# Fitting an antibody to the PpiC domain of mouse Pin1

The surface this antibody Fv covers is a patch of helices and loops, where exposed hydrophobic side chains lie between an acidic turn and an arginine-bearing loop. It belongs to the PpiC domain of mouse peptidyl-prolyl cis-trans isomerase NIMA-interacting 1 (Pin1). Every structure and binding effect described here is a computational prediction, not a measurement.

Target sequence: PAKVRCSHLLVKHSQSRRPSSWRQEKITRSKEEALELINGYIQKIKSGEEDFESLASQFSDCSSAKARGDLGPFSRGQMQKPFEDASFALRTGEMSGPVFTDSGIHIILRTE

Starting design: VH: EVTLKESGPALVKPTQTLTLTCTFSGFSRSTKKLGFGWIRQPPGKALEWLANIFKNDNKHYNPSLKNRLTISKDTSKNQVVLTMTNMDPVDTATYYCARVRLLSFLVWGQGTMVTVSS VL: DIQMTQSPSSLSASVGDRVTITCLASEDIYIMLAWYQQKPGKAPKLLIYAANRLQSGVPSRFSGSGSGTDYTLTISSLQPEDFATYYCQQSRSSPRTFGGGTKVEIK

Predicted structure:
């Protein structure tokens, strides 16, 4: 497809490009701890304990948390390459595993 | 707003099986896909989690009680049922059902006191 | 299992006082923490979720803070209706576990 629409949940860590967010002025968790959190969120979503949008709203380090993680539609060339590749490989309704970018570690849900 | 009400026997003899029913009611756009849990509280003591049943019918049990607990959900009857086998006087407690949301127990029933004695 | 240690176990305070209650987790719970209020003879009521998010309908004098293993519930100006026992509860991992409770008595 020429465009996809995705939501994401971002967990930042101390090595992120900007280790701060609306949740925390200074993010000190390690990259390993961030991955552990991401895996925990994946488990909670897969088990049905919570849905993606609820976790993104509560815990994502991206300002898109206010929109339940929605980033709107985008084309190739607009996102960091690992994020783009993961997003375009998903079918609509499908969720990624952990995706690493300079921003941190993402879970991506393709919505369109 | 969803409301919850527990029902079941007030008195159970040791070794018997306890069956508790949580009836939920009220209008909600998410009523079809609701998560629920059971929590108990012995008199004068802290809260203890027993089991959750999630919207996709996955079930989690307190491992210290896992062999004794069964949780199920029947959305056609608006019910969540907890079964606990081999009751003992130490199981005397108020039993609560609750709606699970926000990783929390968002709405609680009023509770039902269950006494286990001869 | 993640153990939740709540302190103090009880306290007495006057109307208008600032009250703080602490909850320590045996390992990092990554703000996956809720606070509940329980009045005598009643079911618990959710006050705070995700460590610092105020549940709808809860008075603004209640607030939560903390991260990692250390969490705090604060009542900024204690009211007579705040006589209750307060519980924290972690949701990072199964089994979900509660603190032992803090009984708040009004002088």
């Amino acid at each position: 497809p020429a465009k996809v629409r995705c939501s994401h949940l971002l967990v930042k860590h101390s090595q992120s490009r900007r280790p701060s967010s609306w949740r925390q002025e200074k993010i000190t968790r390690s990259k390993e701890e961030a991955l552990e959190l991401i895996n925990g969120y994946i488990q909670k979503i897969k088990s049905g304990e919570e849905d993606f949008e609820s976790l993104a709203s509560q815990f994502s380090d991206c300002s898109s948390a206010k929109a339940r993680g929605d980033l709107g539609p985008f084309s190739r060339g607009q996102m960091q390459k690992p994020f783009e590749d993961a997003s375009f490989a998903l079918r609509t309704g499908e969720m990624s595993g952990p995706v690493f970018t300079d921003s941190g570690i993402h879970i991506i849900l393709r919505t369109e | 707003e969803v409301t919850l009400k527990e029902s079941g026997p007030a008195l159970v003899k040791p070794t018997q099986t306890l069956t508790l029913t949580c009836t939920f009611s009220g209008f909600s756009r998410s009523t079809k896909k609701l998560g629920f849990g059971w929590i108990r509280q012995p008199p004068g003591k802290a809260l203890e989690w027993l089991a959750n049943i999630f919207k996709n019918d996955n079930k989690h049990y307190n491992p210290s009680l896992k062999n004794r607990l069964t949780i199920s959900k029947d959305t056609s009857k608006n019910q969540v049922v907890l079964t606990m086998t081999n009751m003992d006087p130490v199981d005397t407690a108020t039993y609560y059902c609750a709606r699970v949301r926000l990783l929390s127990f968002l709405v609680w029933g009023q509770g039902t006191m269950v006494t286990v004695s001869s | 299992d993640i153990q939740m240690t709540q302190s103090p176990s009880s306290l007495s305070a006057s109307v208008g006082d600032r009250v703080t209650i602490t909850c320590l987790a045996s390992e990092d719970i990554y703000i996956m923490l809720a606070w509940y209020q329980q009045k005598p003879g009643k079911a618990p009521k959710l006050l705070i979720y995700a460590a610092n998010r105020l549940q709808s309908g809860v008075p603004s004098r209640f607030s939560g803070s903390g991260s990692g293993t250390d969490y705090t519930l604060t009542i900024s100006s204690l009211q007579p209706e705040d006589f209750a026992t307060y519980y924290c509860q972690q949701s990072r991992s199964s089994p979900r576990t509660f603190g032992g409770g803090t009984k708040v008595e009004i002088k």

Numbering is sequential along each chain. Binder residues carry a VH or VL label, and unlabelled residues are the target's. Each trial makes one or more swaps in the current lead, the best design so far.

## Trial 1

VL Ile31, in CDR-L1, rests against the target's Arg23 and Phe59. Does the VL Ile31Phe variant hold on as well as the starting design?

Prediction: Yes, and far better, so it becomes the current lead. The ring keeps both contacts and reaches Gln24, while the VL Ala50 backbone gains a hydrogen bond to Arg23. A broad aromatic face probably fills this space between loop and helix more fully.

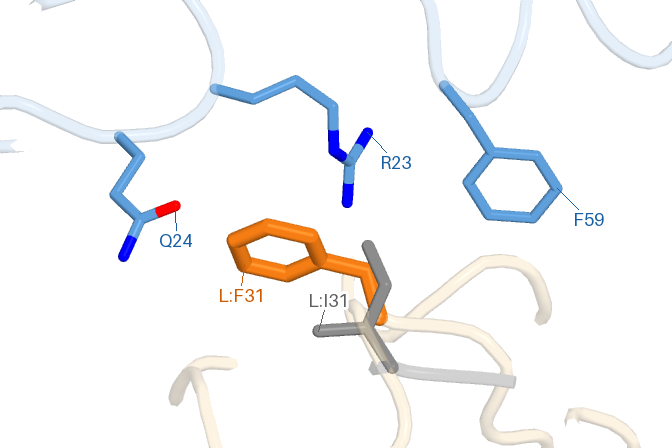
VL Ile31Phe near Arg23, Gln24 and Phe59, with the old side chain gray, the new one orange and target residues blue. Only one of the repeated predictions is pictured each time, with dashes for its possible hydrogen bonds; the text counts only contacts that most of the models share.

## Trial 2

VL Tyr30 touches Arg29 and Leu37. VL Ala50 meets Arg23, Gln58 and Phe59, and VL Arg53, near Arg23, hydrogen-bonds to the Ser57 backbone. Would VL Tyr30Leu + Ala50Asn + Arg53Leu improve on the current lead?

Prediction: No, a large setback. The antibody cannot be placed reliably, so contacts cannot explain the loss.

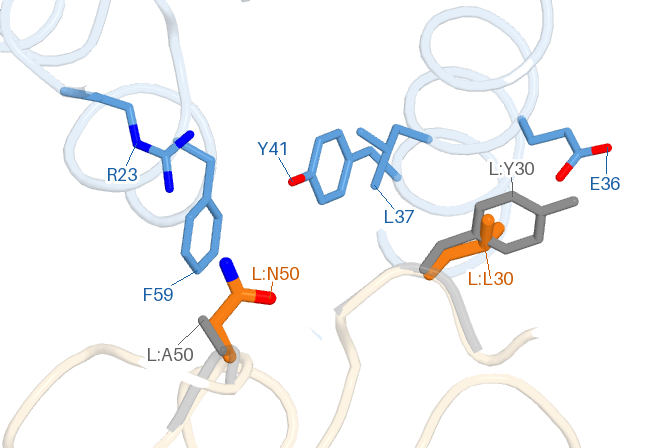
VL Ala50Asn + Tyr30Leu near Arg23, Leu37 and Phe59, with the old binder overlaid on the new pose.

## Trial 3

VH Phe54, in CDR-H2, covers Gly48 and Glu49, while VL Phe31 spans Arg23, Gln24 and Phe59. After VH Phe54Tyr + VL Phe31Pro, how well does the antibody bind?

Prediction: Probably far less well. The tyrosine preserves its position's contacts, but proline only grazes the target, and VL Ala50 and VH Leu103 lose backbone hydrogen bonds. Removing the VL ring is the likelier cause, though it is not tested alone.

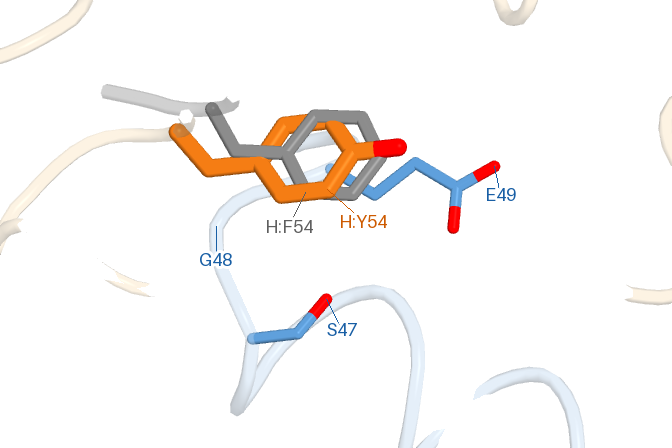
VH Phe54Tyr beside Ser47, Gly48 and Glu49.

## Trial 4

VL Met32 nestles among Tyr41, Lys44 and Phe59, and framework residue VL Tyr49 leans on Gln58. Is VL Met32Phe + Tyr49His likely to hurt the interaction?

Prediction: Yes, badly. Phenylalanine reaches Leu37 and histidine hydrogen-bonds to Gln58, but VL Phe31 loses Arg23 and Phe59. A rigid ring replacing flexible methionine may displace its neighbor.

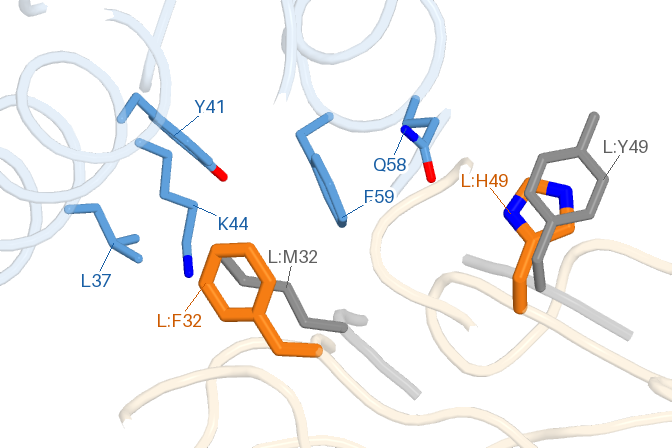
VL Met32Phe + Tyr49His with Leu37, Tyr41, Lys44, Gln58 and Phe59.

## Trial 5

VH Lys55 touches Gly48, and VH Leu103, in CDR-H3, sits among Lys44, Glu49, Glu50, Leu55 and Phe59. Does the VH Lys55Gln + Leu103Tyr variant hold on as well as the current lead?

Prediction: No, far less well. No dependable pose emerges. Tyrosine may be too large for the leucine's niche, but either swap could be responsible.

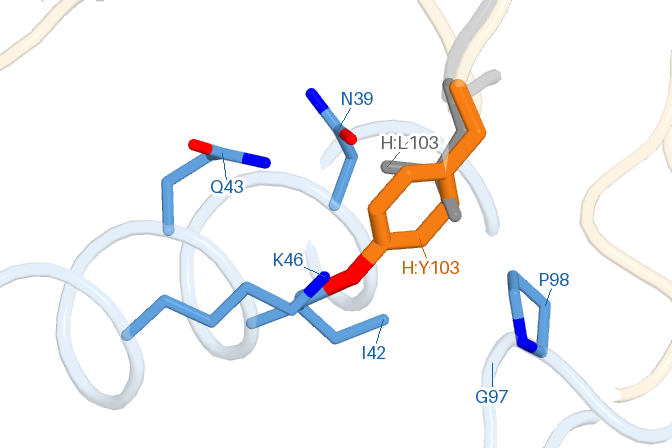
VH Leu103Tyr near Ile42, Gln43 and Lys46, with the old binder overlaid on the new pose.

## Trial 6

VH Arg101, in CDR-H3, only brushes Glu50 and Ser54 in the current lead. Would VH Arg101Lys be an improvement?

Prediction: No, a lateral change, and it is not kept. Lysine lightly touches Glu50 and Asp51, suggesting that either positive side chain suits this acidic turn.

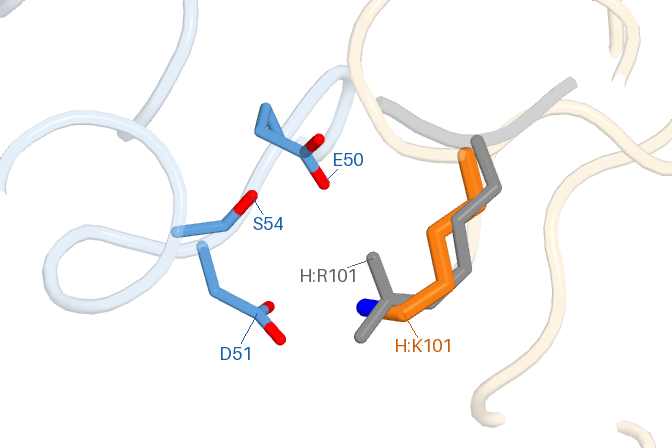
VH Arg101Lys beside Glu50, Asp51 and Ser54.

## Trial 7

VH Lys55 lies against Gly48, VH Asn56 hydrogen-bonds to the backbone of Lys46 and Ser47, and VL Phe31 contacts Arg23, Gln24 and Phe59. How well does VH Lys55Arg + VH Asn56Gln + VL Phe31Pro bind?

Prediction: Probably far less well. The pose is too uncertain to read, but suspicion falls on the proline, shared with trial 3.

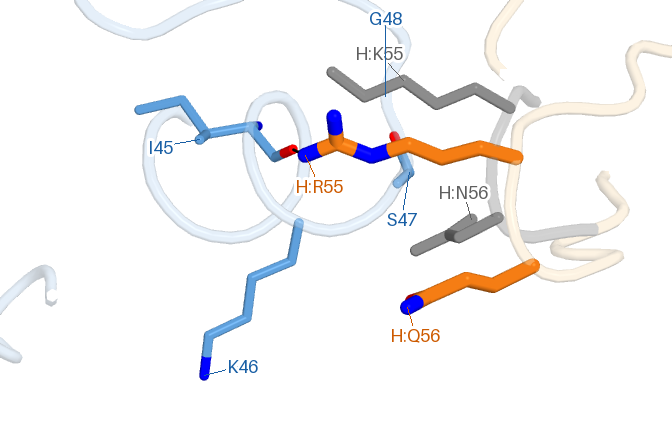
VH Lys55Arg + Asn56Gln near Lys46, Ser47 and Gly48, with the old binder overlaid on the new pose.

## Trial 8

VH Phe54 covers Gly48 and Glu49, VL Phe31 bridges Arg23, Gln24 and Phe59, and VL Ala51 skims Arg23. Is VH Phe54Asn + VL Phe31Tyr + VL Ala51Glu likely to hurt?

Prediction: Yes, severely. Without a trustworthy pose, the effects of the lost ring, added hydroxyl and new charge remain unresolved.

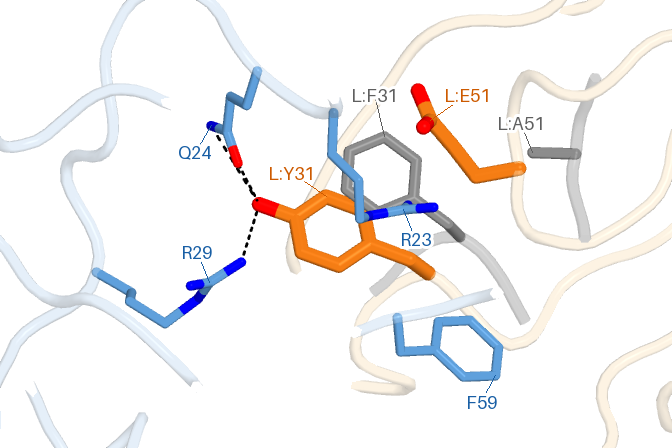
VL Phe31Tyr + Ala51Glu with Arg23, Gln24, Arg29 and Phe59.

## Trial 9

VH Lys55 rests on Gly48, and VL Asn52, in CDR-L2, scarcely reaches Arg23. Does the VH Lys55Arg + VL Asn52Asp variant hold on as well as before?

Prediction: Yes, and slightly better, so both swaps enter the current lead. Arginine keeps the Gly48 contact, and aspartate forms a salt bridge with Arg23. That charge pairing plausibly helps, although neither swap is isolated.

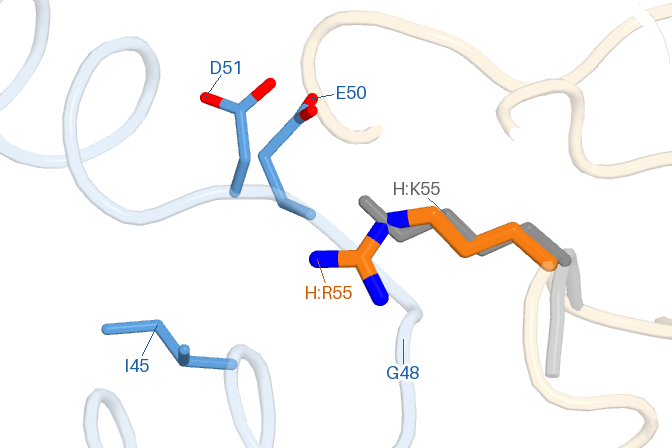
VH Lys55Arg beside Gly48, Glu50 and Asp51.

## Trial 10

VH Asn56 hydrogen-bonds to the Lys46 backbone, while VH Gly35 in CDR-H1 and VH His60 in CDR-H2 have no lasting target contact. Would VH Gly35Ser + Asn56Gln + His60Arg improve on the current lead?

Prediction: Yes, a slight improvement, and all three carry forward. Serine grazes Gly48, glutamine Lys46 and Ser47, and arginine Ser47. Such faint contacts do not explain the gain.

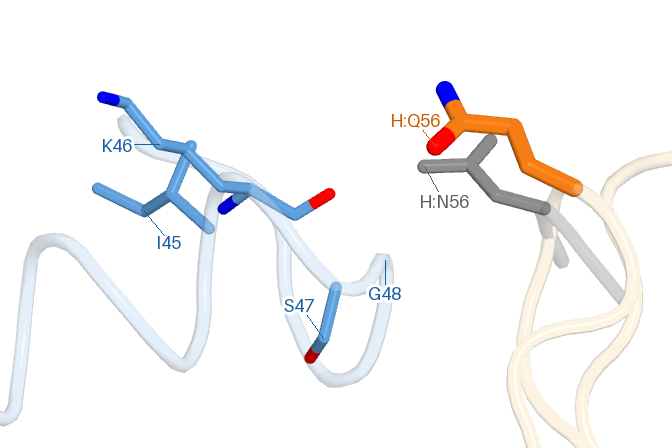
VH Asn56Gln beside Lys46, Ser47 and Gly48.

## Trial 11

VL Tyr30 lies on Leu37, VL Phe31 meets Arg23, Gln24 and Phe59, and VL Arg96, in CDR-L3, pairs with Glu49. After VL Tyr30Val + Phe31Thr + Arg96Lys, how well does the antibody bind?

Prediction: Probably less well. Valine retains Leu37, and lysine retains Glu49 while sitting near positive Lys44. Threonine hydrogen-bonds to Arg23 but lacks the ring's packing, and VL Ala50 and VL Asp52 lose their bonds to that arginine. A small polar group seems a poor substitute here.

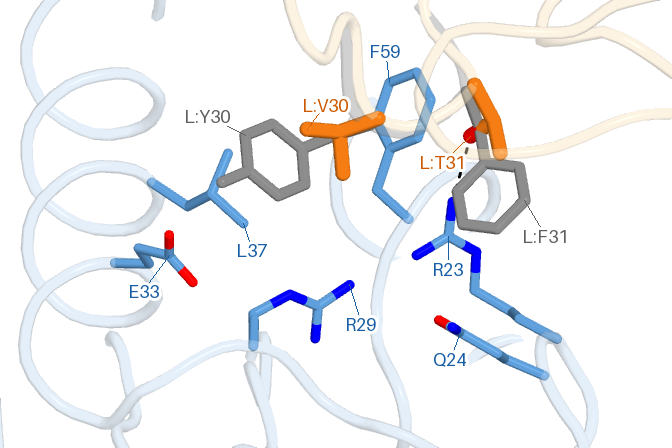
VL Tyr30Val + Phe31Thr with Arg23, Gln24, Leu37 and Phe59.

## Trial 12

In the current lead, VH Arg101 makes only glancing contact with Glu50. Is VH Arg101Lys likely to hurt in this setting?

Prediction: No, the interaction probably stays the same, and arginine remains. Lysine forms salt bridges with Glu50 and Asp51, while VH Leu103 loses its backbone hydrogen bond to Glu50. Surface charge pairs may add little because water competes for them.

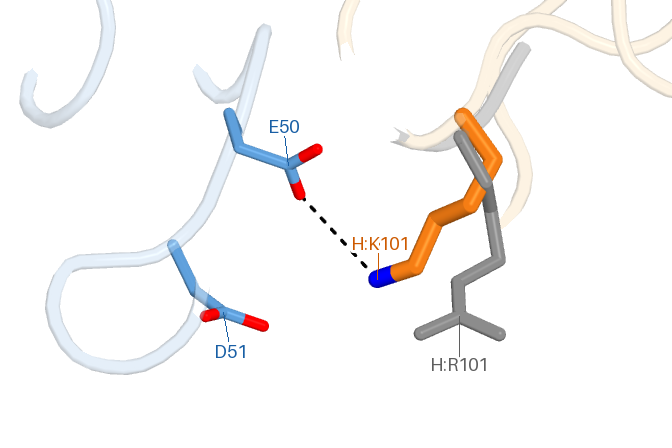
VH Arg101Lys beside Glu50 and Asp51.

## Trial 13

VH Arg55 skims the turn around Gly48. VL Arg92, in CDR-L3, has a salt bridge with Glu36 and a backbone hydrogen bond to Lys44. Does the VH Arg55Pro + VL Arg92Trp variant hold on as well as before?

Prediction: No, far less well. Tryptophan trades the salt bridge for packing along Glu36, Leu37, Gly40 and Lys44. Proline touches Gly48, and VH Leu103 loses its Lys44 contact and Glu50 hydrogen bond. Added bulk or a stiffened CDR-H2 may disturb the fit.

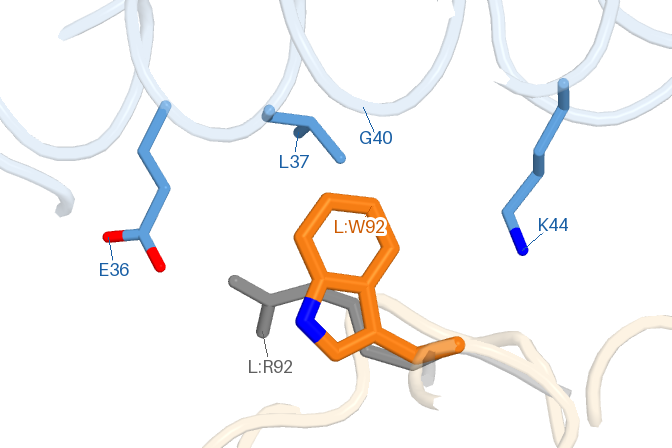
VL Arg92Trp with Glu36, Leu37, Gly40 and Lys44.

## Trial 14

Neither VH Ser104 in CDR-H3 nor VL Pro95 in CDR-L3 consistently touches the target. Would VH Ser104Ala + VL Pro95Ala improve on the current lead?

Prediction: Yes, slightly, and both swaps are kept. Neither alanine makes steady contact. VH Leu103 loses its Glu50 hydrogen bond and VL Arg96 approaches like-charged Lys44, so the contacts leave the gain unexplained.

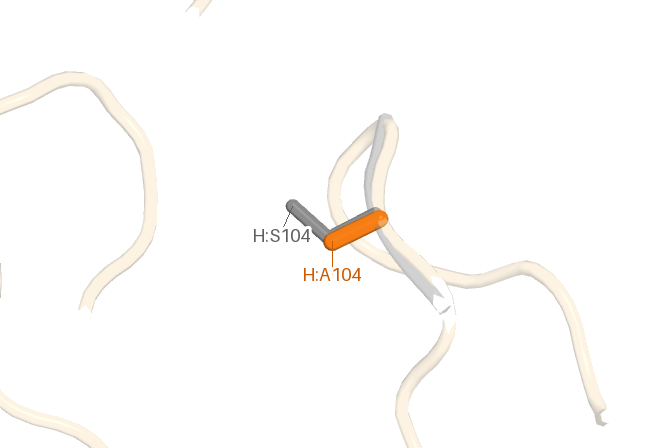
VH Ser104Ala, with no target residue near enough to draw.

## Trial 15

VH Phe54 covers Gly48 and Glu49, while VH Arg101 and VL Arg96 form salt bridges with Glu50 and Glu49 respectively. How well does VH Phe54Tyr + VH Arg101Lys + VL Arg96Pro bind?

Prediction: Probably about as well as the current lead, which stays. Tyrosine adds Ser47, lysine pairs with Glu50 and Asp51, and proline has no steady partner. Losing the Glu49 bridge may be offset by these gains or by reduced repulsion from Lys44.

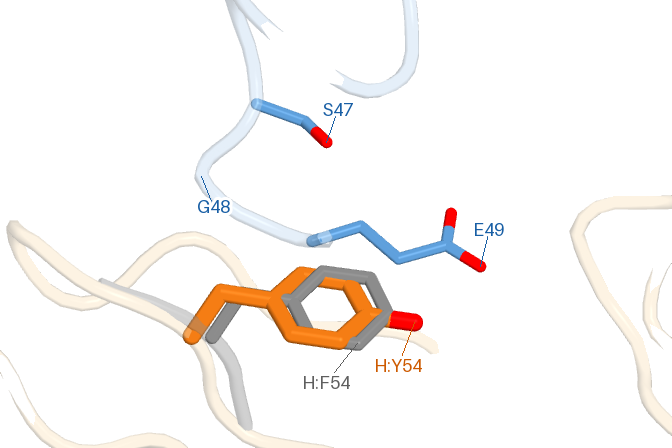
VH Phe54Tyr near Ser47, Gly48 and Glu49.

## Trial 16

VH Phe54 rests on Gly48 and Glu49, and VH Leu102 hydrogen-bonds to Glu50 through its backbone. Is VH Phe54Tyr + Leu102Lys likely to hurt?

Prediction: No, binding probably stays level, and neither swap is adopted. Both positions keep their contacts, though VL Arg92 loses its Glu36 salt bridge. A backbone bond needs no particular side chain, which may explain the tolerance at VH 102.

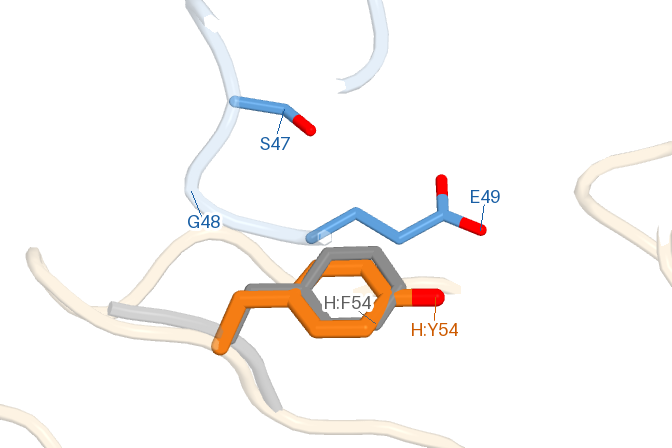
VH Phe54Tyr with Ser47, Gly48 and Glu49.

## Trial 17

VH Asn58, in CDR-H2, touches Ser47 and hydrogen-bonds to its backbone, while the VH Leu102 backbone bonds to Glu50. Would VH Asn58Ser + Leu102Asn be an improvement?

Prediction: No, a lateral change, so the current lead stands. Those contacts survive, and the new asparagine hydrogen-bonds to Ser54 and Gln58. VL bonds to Arg23 and Lys44 are lost, perhaps cancelling the benefit.

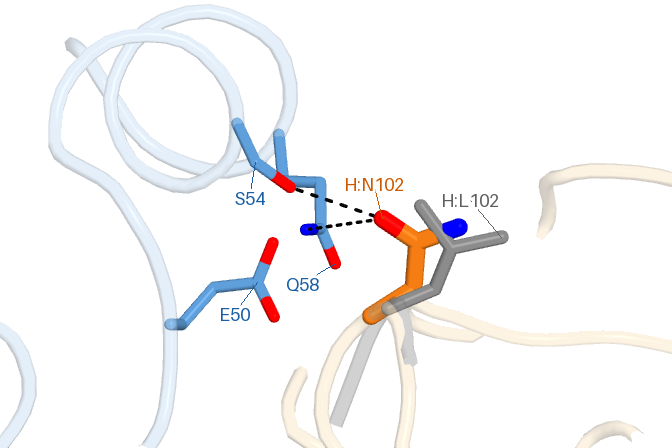
VH Leu102Asn beside Glu50, Ser54 and Gln58.

## Trial 18

VL Ser91, in CDR-L3, hydrogen-bonds through its backbone to Lys44. After VL Ser91Asn, how well does the antibody bind?

Prediction: Probably less well. Asparagine hardly reaches Lys44, and VL Arg92 also loses its backbone bond to that lysine. The larger side chain likely shifts the loop, so even a backbone contact can depend on side-chain size.

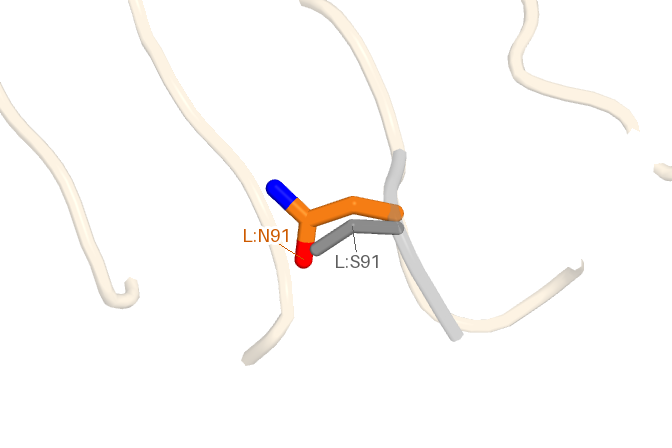
VL Ser91Asn, with no target residue near enough to draw.

## The final design and what the target wants

The best design is the lead from trial 14, predicted to bind far better than the start. It carries VH Gly35Ser + Lys55Arg + Asn56Gln + His60Arg + Ser104Ala and VL Ile31Phe + Asn52Asp + Pro95Ala.

Final design: VH: EVTLKESGPALVKPTQTLTLTCTFSGFSRSTKKLSFGWIRQPPGKALEWLANIFRQDNKRYNPSLKNRLTISKDTSKNQVVLTMTNMDPVDTATYYCARVRLLAFLVWGQGTMVTVSS VL: DIQMTQSPSSLSASVGDRVTITCLASEDIYFMLAWYQQKPGKAPKLLIYAADRLQSGVPSRFSGSGSGTDYTLTISSLQPEDFATYYCQQSRSSARTFGGGTKVEIK

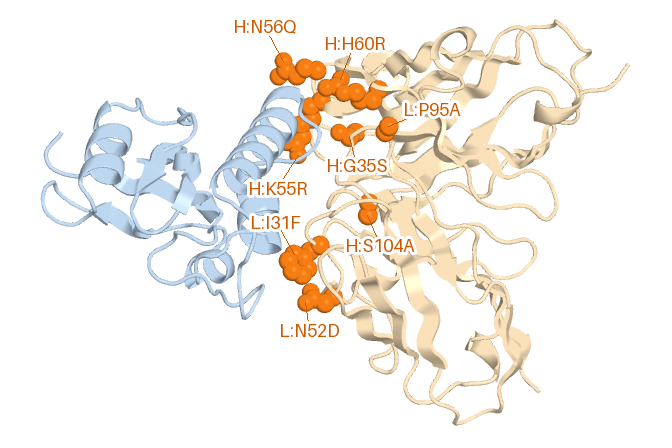
The final complex, with the target pale blue, the binder pale orange and side chains that differ from the start as orange spheres.

The predictions favor well-fitted hydrophobic side chains around the target's Phe59. Phenylalanine at VL 31 has the clearest support, as the only swap that helps when tested alone. VL Met32, VL Ala50 and VH Leu103 complete that cluster.

Around it, they favor an aromatic ring at VH 54 over Gly48 and Glu49, arginine or lysine at VH 101 facing Glu50, and possibly aspartate at VL 52 facing Arg23. A small serine at VL 91 appears to keep the CDR-L3 backbone on Lys44. VH 58 and VH 102 tolerate the alternatives tried, although extra polar contacts from CDR-H3 bring no clear predicted gain.

The predictions argue against asparagine at VL 91. Less firmly, because the evidence comes from combined swaps, they also disfavor proline or threonine at VL 31, proline at VH 55, and bulkier residues at VL 32, VL 50, VL 92 and VH 103.